Student: A tryptophan on one of the target's strands sits amid this binding site, with a helical stretch nearby. The target is the ribosomal silencing factor RsfS from Bacillota: MDKLKTIVKVLDEKLAEDIVVIDMSIDSPICDYFVIASASNERLLLALKDHIEDACNKERYYVKNIEGRKNCKWILMDYGDIVVHLFDPEERKNYGIEKLWSDKPFVQVEDIL

The starting binder is a nanobody: ELQLVESGGGLVQAGGSLTVSCAASGRDVGPLLLGWSRQAPGKERELVAGIILGIFTGYADTVKGRFTISRDNAKNTLYLQMNSLKPEDTAMYYCAAFAVVDEDTTDLYWGQGTQVTVSG

The two are predicted to dock like this:
Amino acid sequence: MDKLKTIVKVLDEKLAEDIVVIDMSIDSPICDYFVIASASNERLLLALKDHIEDACNKERYYVKNIEGRKNCKWILMDYGDIVVHLFDPEERKNYGIEKLWSDKPFVQVEDIL
Amino acid sequence: ELQLVESGGGLVQAGGSLTVSCAASGRDVGPLLLGWSRQAPGKERELVAGIILGIFTGYADTVKGRFTISRDNAKNTLYLQMNSLKPEDTAMYYCAAFAVVDEDTTDLYWGQGTQVTVSG
């Protein structure tokens, strides 16, 4: 199973909120996708992080770095060509991060699964 | 103890250019997410430019092609170059950082802002 599908399948199965996949490959030689999702509290965010890491490890996709491991409103998982962003919904709304790449192609989750 | 201090704001004519800067002190700002937001009187704050992991830059549609975000890691300073300024760009400009606090906690930090006024 490819890396993007592995990550998005975990997010979908674990009922992450507002899953967004942005194709960054047109403008970046380093990164193919941003994957953005939310969960309603910090425990759920940490659980999503753990499930993603577990599923990816089973496929031998090893994370390069994780920022925001505890008590976090934003967790970043750097898988090299895929960067995963897990947000508290209020901080996601207040910061508006996906507005900054609104001109990039958004990949439909149904096309990945 | 992370402190963000903006400077470089001022009055500029429409069509002009201005650079605002944000100095970070108190601790290193990680590479996660740095950005510039602006707030005009009576409006909500809006993020206009951001940089993730020091390399992925993004811009709001209203400023794309006119504004450039950059970072000088040696000086721990974030910049916003604003060209072709319009009266609609008049706002208080805030530096923002999602930074790691106490090794494992992330939080959103804001500076006090620097005023940019575009006349004409």

How do they meet?

Tutor: Structures and outcomes here all come from a prediction model, with nothing measured in a lab. Numbering is sequential along each chain, without an antibody scheme. The binder's CDR1 and CDR3 meet that tryptophan, W74, and the target's helical Y95, while CDR2 covers target F34, H85 and W101. Each variant builds on the best design so far, the reference.

Student: What do G50R and D104Y do? Binder G50 in CDR2 grazes target L100, and D104 in CDR3 makes backbone hydrogen bonds with target R69 and K70.

Tutor: Predicted affinity decreases sharply, and no reliable binding arrangement emerges. Arginine may be too bulky there, but either change could be responsible.

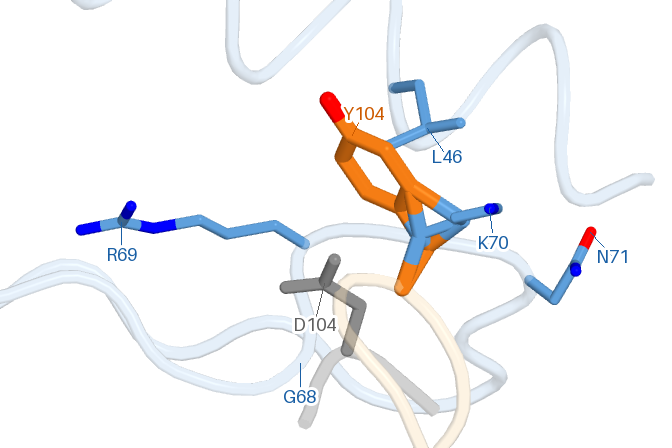
D104Y is shown near target R69, K70 and N71, with the old side chain gray, the new one orange and target residues blue. Each close-up shows one of several predicted models, with close polar atoms joined by dashes; the text goes by what most predictions agree on, which may be fewer bonds.

Student: And Y59I? This CDR2 tyrosine bonds backbone to backbone with target L100.

Tutor: Predicted affinity holds about level, so the start remains the reference. Isoleucine keeps the bond, which presumably needs no aromatic ring.

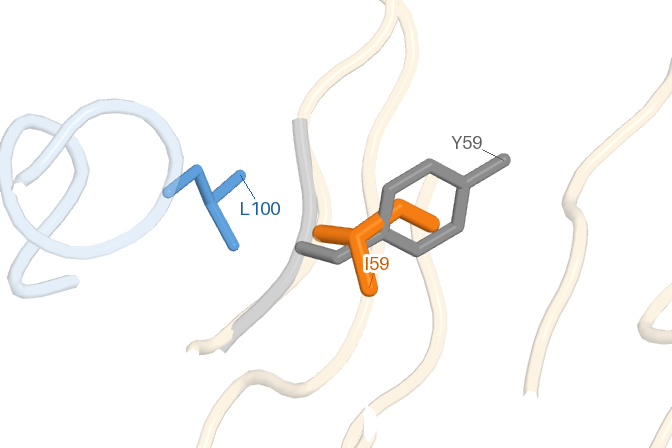
Y59I is shown beside target L100.

Student: What about L33F with F98H? L33 in CDR1 contacts target W74, Y95 and I97, and F98 in CDR3 contacts W74, F87 and Y95.

Tutor: Predicted affinity increases greatly, and this becomes the reference. F33 rests against W74, which H98 only brushes. Relocating the phenyl ring may suit the tryptophan, but these sparser contacts don't explain the gain, and neither change can be credited alone.

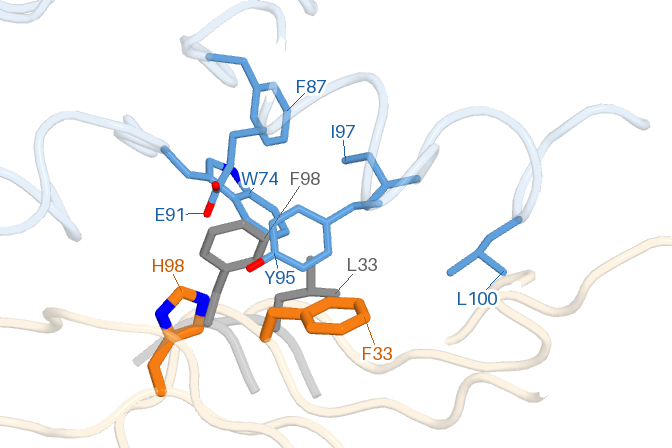
L33F and F98H appear among target W74, F87, Y95 and I97.

Student: Binder F33 now leans on W74, and T105 in CDR3 hydrogen-bonds to target E67. How does F33A with T105H fare?

Tutor: There is a large decrease in predicted affinity. A33 still reaches W74, while H105 loses the bond and skims target K70 and N71. Less buried surface and the missing bond could both contribute.

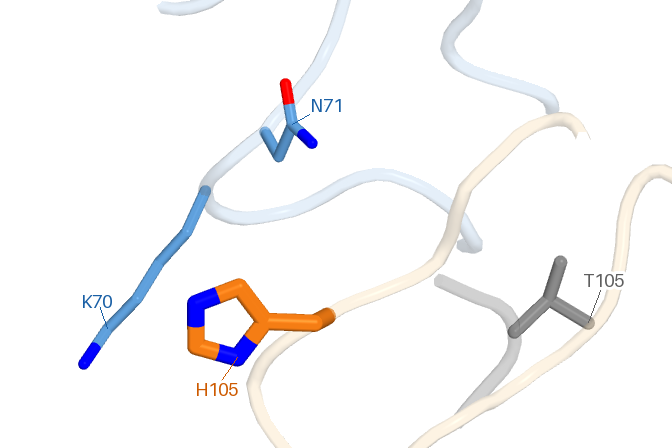
T105H is shown near target K70 and N71, with the old binder overlaid on the new pose.

Student: Take G50I with V101D. The glycine lies at the edge of target L100, and V101 in CDR3 has no lasting target contact.

Tutor: Predicted affinity decreases steeply. I50 meets target I97, L100 and W101, while D101 finds no steady partner. The isoleucine may crowd the helix, though the new charge could also disturb CDR3.

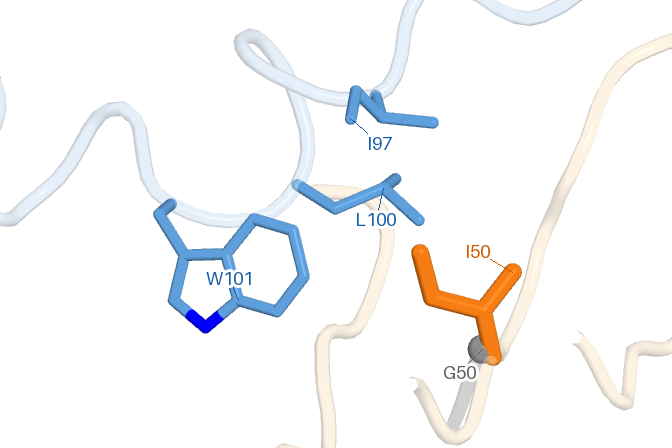
G50I is shown with target I97, L100 and W101.

Student: What about I52L alone? This CDR2 isoleucine sits against target W74, H85 and W101.

Tutor: It decreases predicted affinity. Leucine keeps those partners and adds target F34, but binder F56 loses target V83. Different branching may shift neighbouring residues, though the contacts give no clear cause.

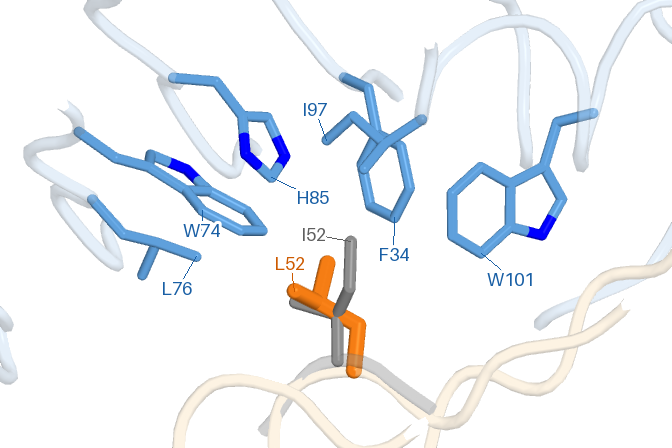
I52L appears among target F34, W74, H85 and W101.

Student: And L32K with Y59G? L32 in CDR1 touches target E67, W74 and L76, and Y59 has its backbone bond to L100.

Tutor: Predicted affinity is essentially unchanged, and the reference stays. Lysine keeps those contacts and bonds to W74's backbone, while glycine preserves the L100 bond. Lysine's long hydrocarbon stem probably stands in for leucine.

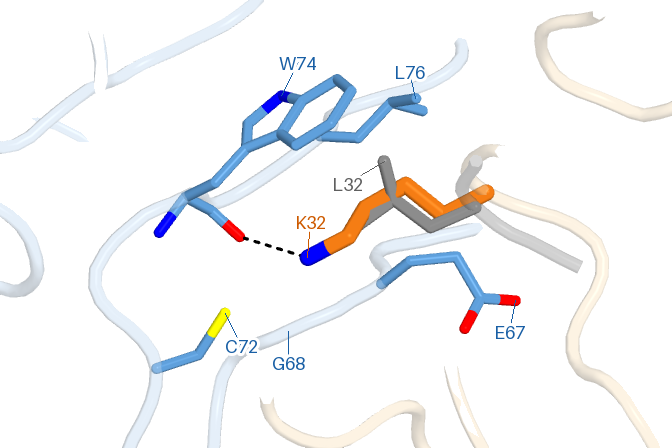
L32K is shown with target E67, W74 and L76.

Student: Suppose CDR2 takes I52M and F56P. I52 contacts target W74, H85 and W101, and F56 covers C31, F34 and V83.

Tutor: A large decrease in predicted affinity follows. M52 trades W101 for F34 and I97, and P56 moves to target M24 and S28, with a backbone bond to W101. Proline may reshape the loop as well as removing a ring, but its effect isn't isolated.

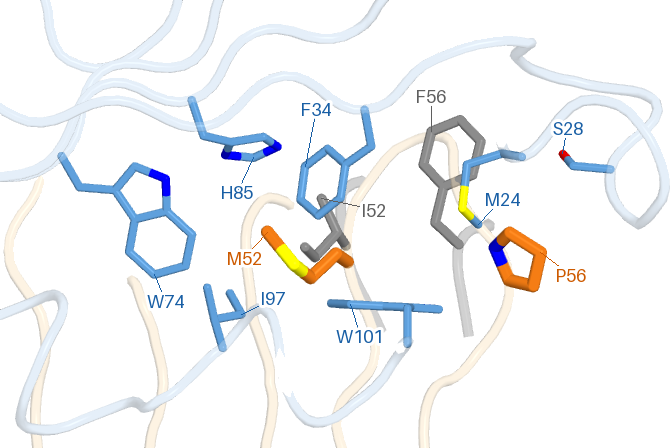
I52M and F56P appear with target M24, S28, F34, H85 and W101.

Student: How about G58K with D104I? G58 in CDR2 brushes target L100 and W101. D104 forms a salt bridge with target R69 and bonds to that loop's backbone.

Tutor: Predicted affinity decreases greatly, and the binder docks differently. K58 pairs with target D78, while I104 ends up near target S102 and D103. Losing the loop anchor, adding bulk at 58, or both may dislodge the original arrangement.

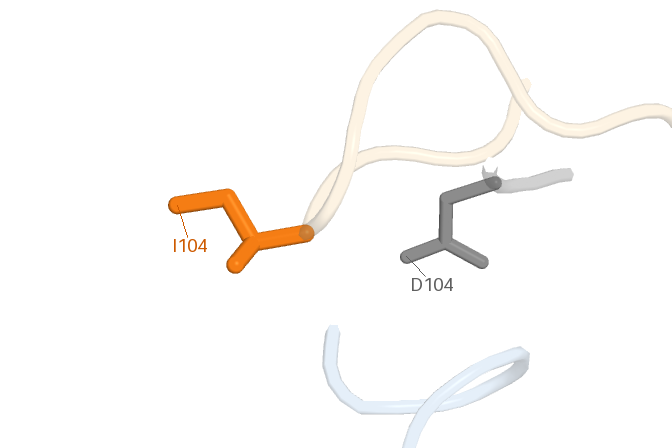
D104I is shown with the old binder overlaid on the new pose and no target residue near enough to draw.

Student: What if I52L comes with L108S? I52 still lies against target W74, H85 and W101, and L108 in CDR3 against Y95.

Tutor: Predicted affinity increases, and both changes enter the reference. L52 contacts F34, H85 and W101. S108 stays against Y95 and hydrogen-bonds to it and to target E91. Since I52L alone is unfavorable on the same background, the gain points to serine, probably through satisfying those polar groups.

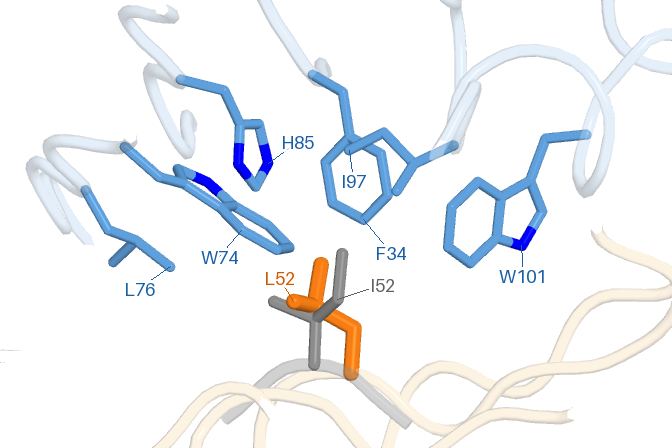
I52L is shown with target F34, W74, H85 and W101.

Student: And L32A with G58S? Binder L32 now touches target E67, while G58 only skims L100 and W101.

Tutor: This pair sharply decreases predicted affinity. A32 retains E67. S58 bonds to L100's backbone, but binder Y59 loses its own bond there, and binder D61 loses one to target S102. Serine may displace that segment, although shortening residue 32 could also matter.

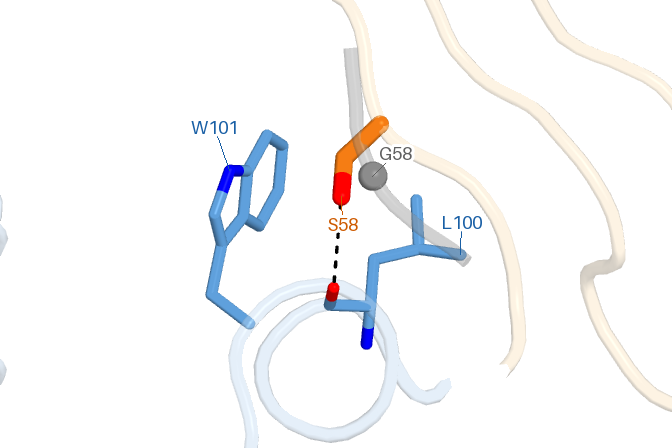
G58S is shown beside target L100 and W101.

Student: Binder T105 now makes only glancing contact with target K70 and N71. What does T105S do?

Tutor: Predicted affinity stays about the same, so the reference keeps threonine. Serine sits just as loosely, suggesting that the methyl group contributes little.

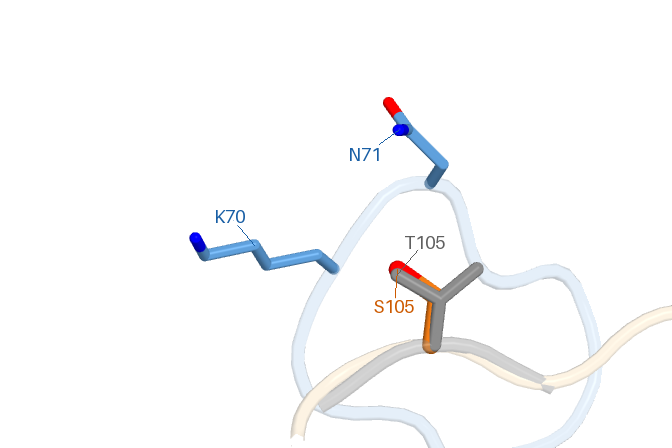
T105S is shown near target K70 and N71.

Student: What about T105L at that spot, together with G50A at the glycine bordering target L100?

Tutor: The result is a decrease in predicted affinity. L105 settles against K70 and N71, A50 still hardly reaches L100, and binder F33 loses L100. Leucine may suit that polar loop poorly, or even a methyl at 50 may disturb nearby packing.

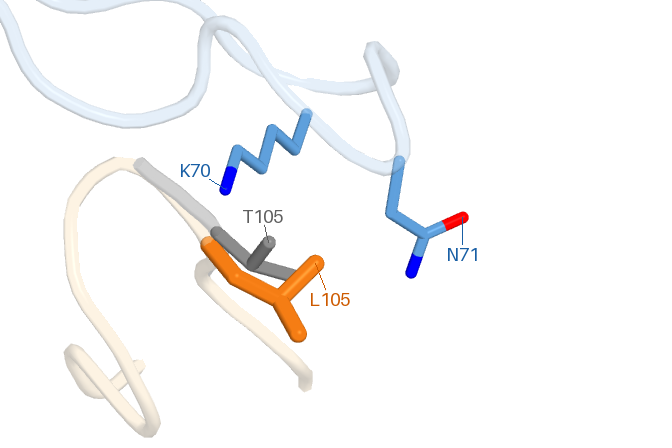
T105L appears beside target K70 and N71.

Student: G30 in CDR1 has no stable contact with the target. What happens with G30R?

Tutor: Predicted affinity increases, making this the reference. R30 forms a salt bridge with target E67, so the likely benefit is a long, positive side chain reaching an acid that glycine cannot.

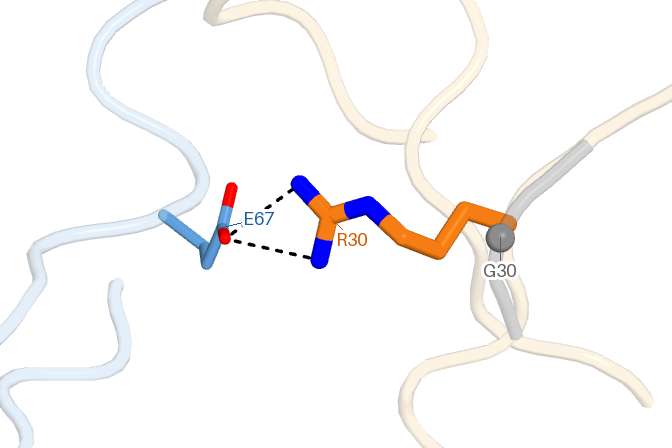
G30R is shown with target E67.

Student: How does F33L with G58N fare? Binder F33 now spans target W74, Y95, I97 and L100, and G58 lightly touches L100 and W101.

Tutor: Predicted affinity decreases. L33 keeps only W74 and Y95. N58 bonds to L100's backbone and target D103, while binder Y59 loses its backbone bond. Reduced coverage at 33 and displacement around 58 are both plausible causes.

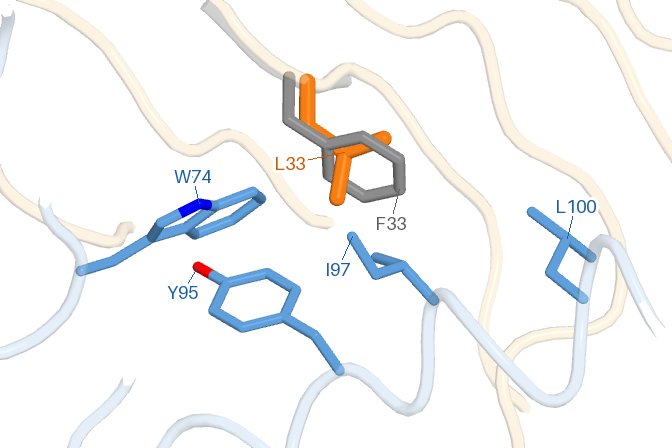
F33L appears among target W74, Y95, I97 and L100.

Student: And A96F? This CDR3 alanine just grazes target Y95.

Tutor: That brings a decrease in predicted affinity. F96 presses against Y95, but binder L47 loses Y95 and I97, and binder A97 loses its backbone bond to Y95. The ring seems to gain its contact at its neighbours' expense.

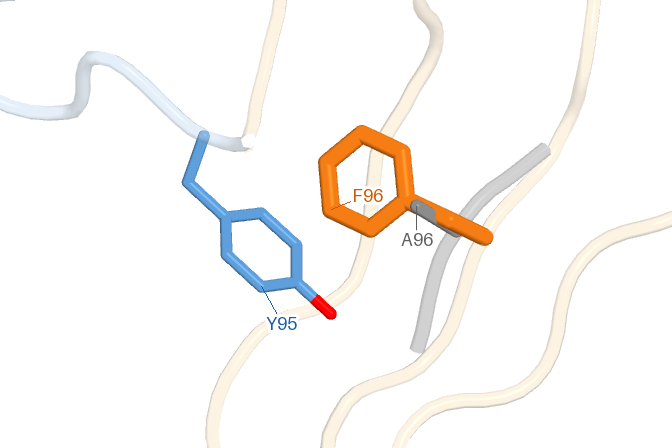
A96F is shown beside target Y95.

Student: Which design comes out best overall?

Tutor: The one carrying G30R, L33F, I52L, F98H and L108S, with a confidently modelled interface and predicted affinity far above the start's: ELQLVESGGGLVQAGGSLTVSCAASGRDVRPLFLGWSRQAPGKERELVAGILLGIFTGYADTVKGRFTISRDNAKNTLYLQMNSLKPEDTAMYYCAAHAVVDEDTTDSYWGQGTQVTVSG

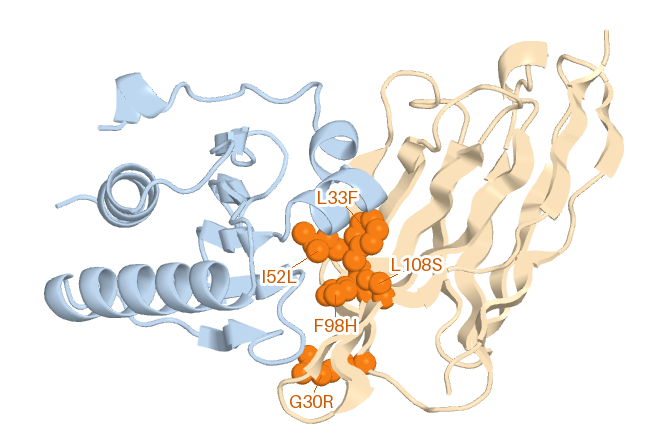
The whole final complex shows the target in pale blue and the binder in pale orange, with side chains that differ from the start as orange spheres.

Student: So what does this target want from a binder?

Tutor: The predictions favor a hydrophobic centre with well-placed polar partners around it. Binder F33 spans target W74 and the helical Y95, I97 and L100, with H98 beside the tryptophan and framework L47 against the helix. Binder L52 and F56 cover the patch around target F34, though leucine shows no advantage of its own over isoleucine.

At the edges, they favor a positive residue at binder 30 for target E67, a small hydroxyl at 108 for E91 and Y95, and aspartate at 104 for the R69 loop. Binder 59 bonds through its backbone and tolerates very different side chains.

They also favor keeping binder 96 small, and probably keeping glycine at 50 and 58, although those glycines are only ever replaced alongside another change. Avoid shrinking F33, putting proline at 56 or adding bulk at 105, with the same caveat. An added contact is a poor bargain when it displaces the packing and backbone bonds already there.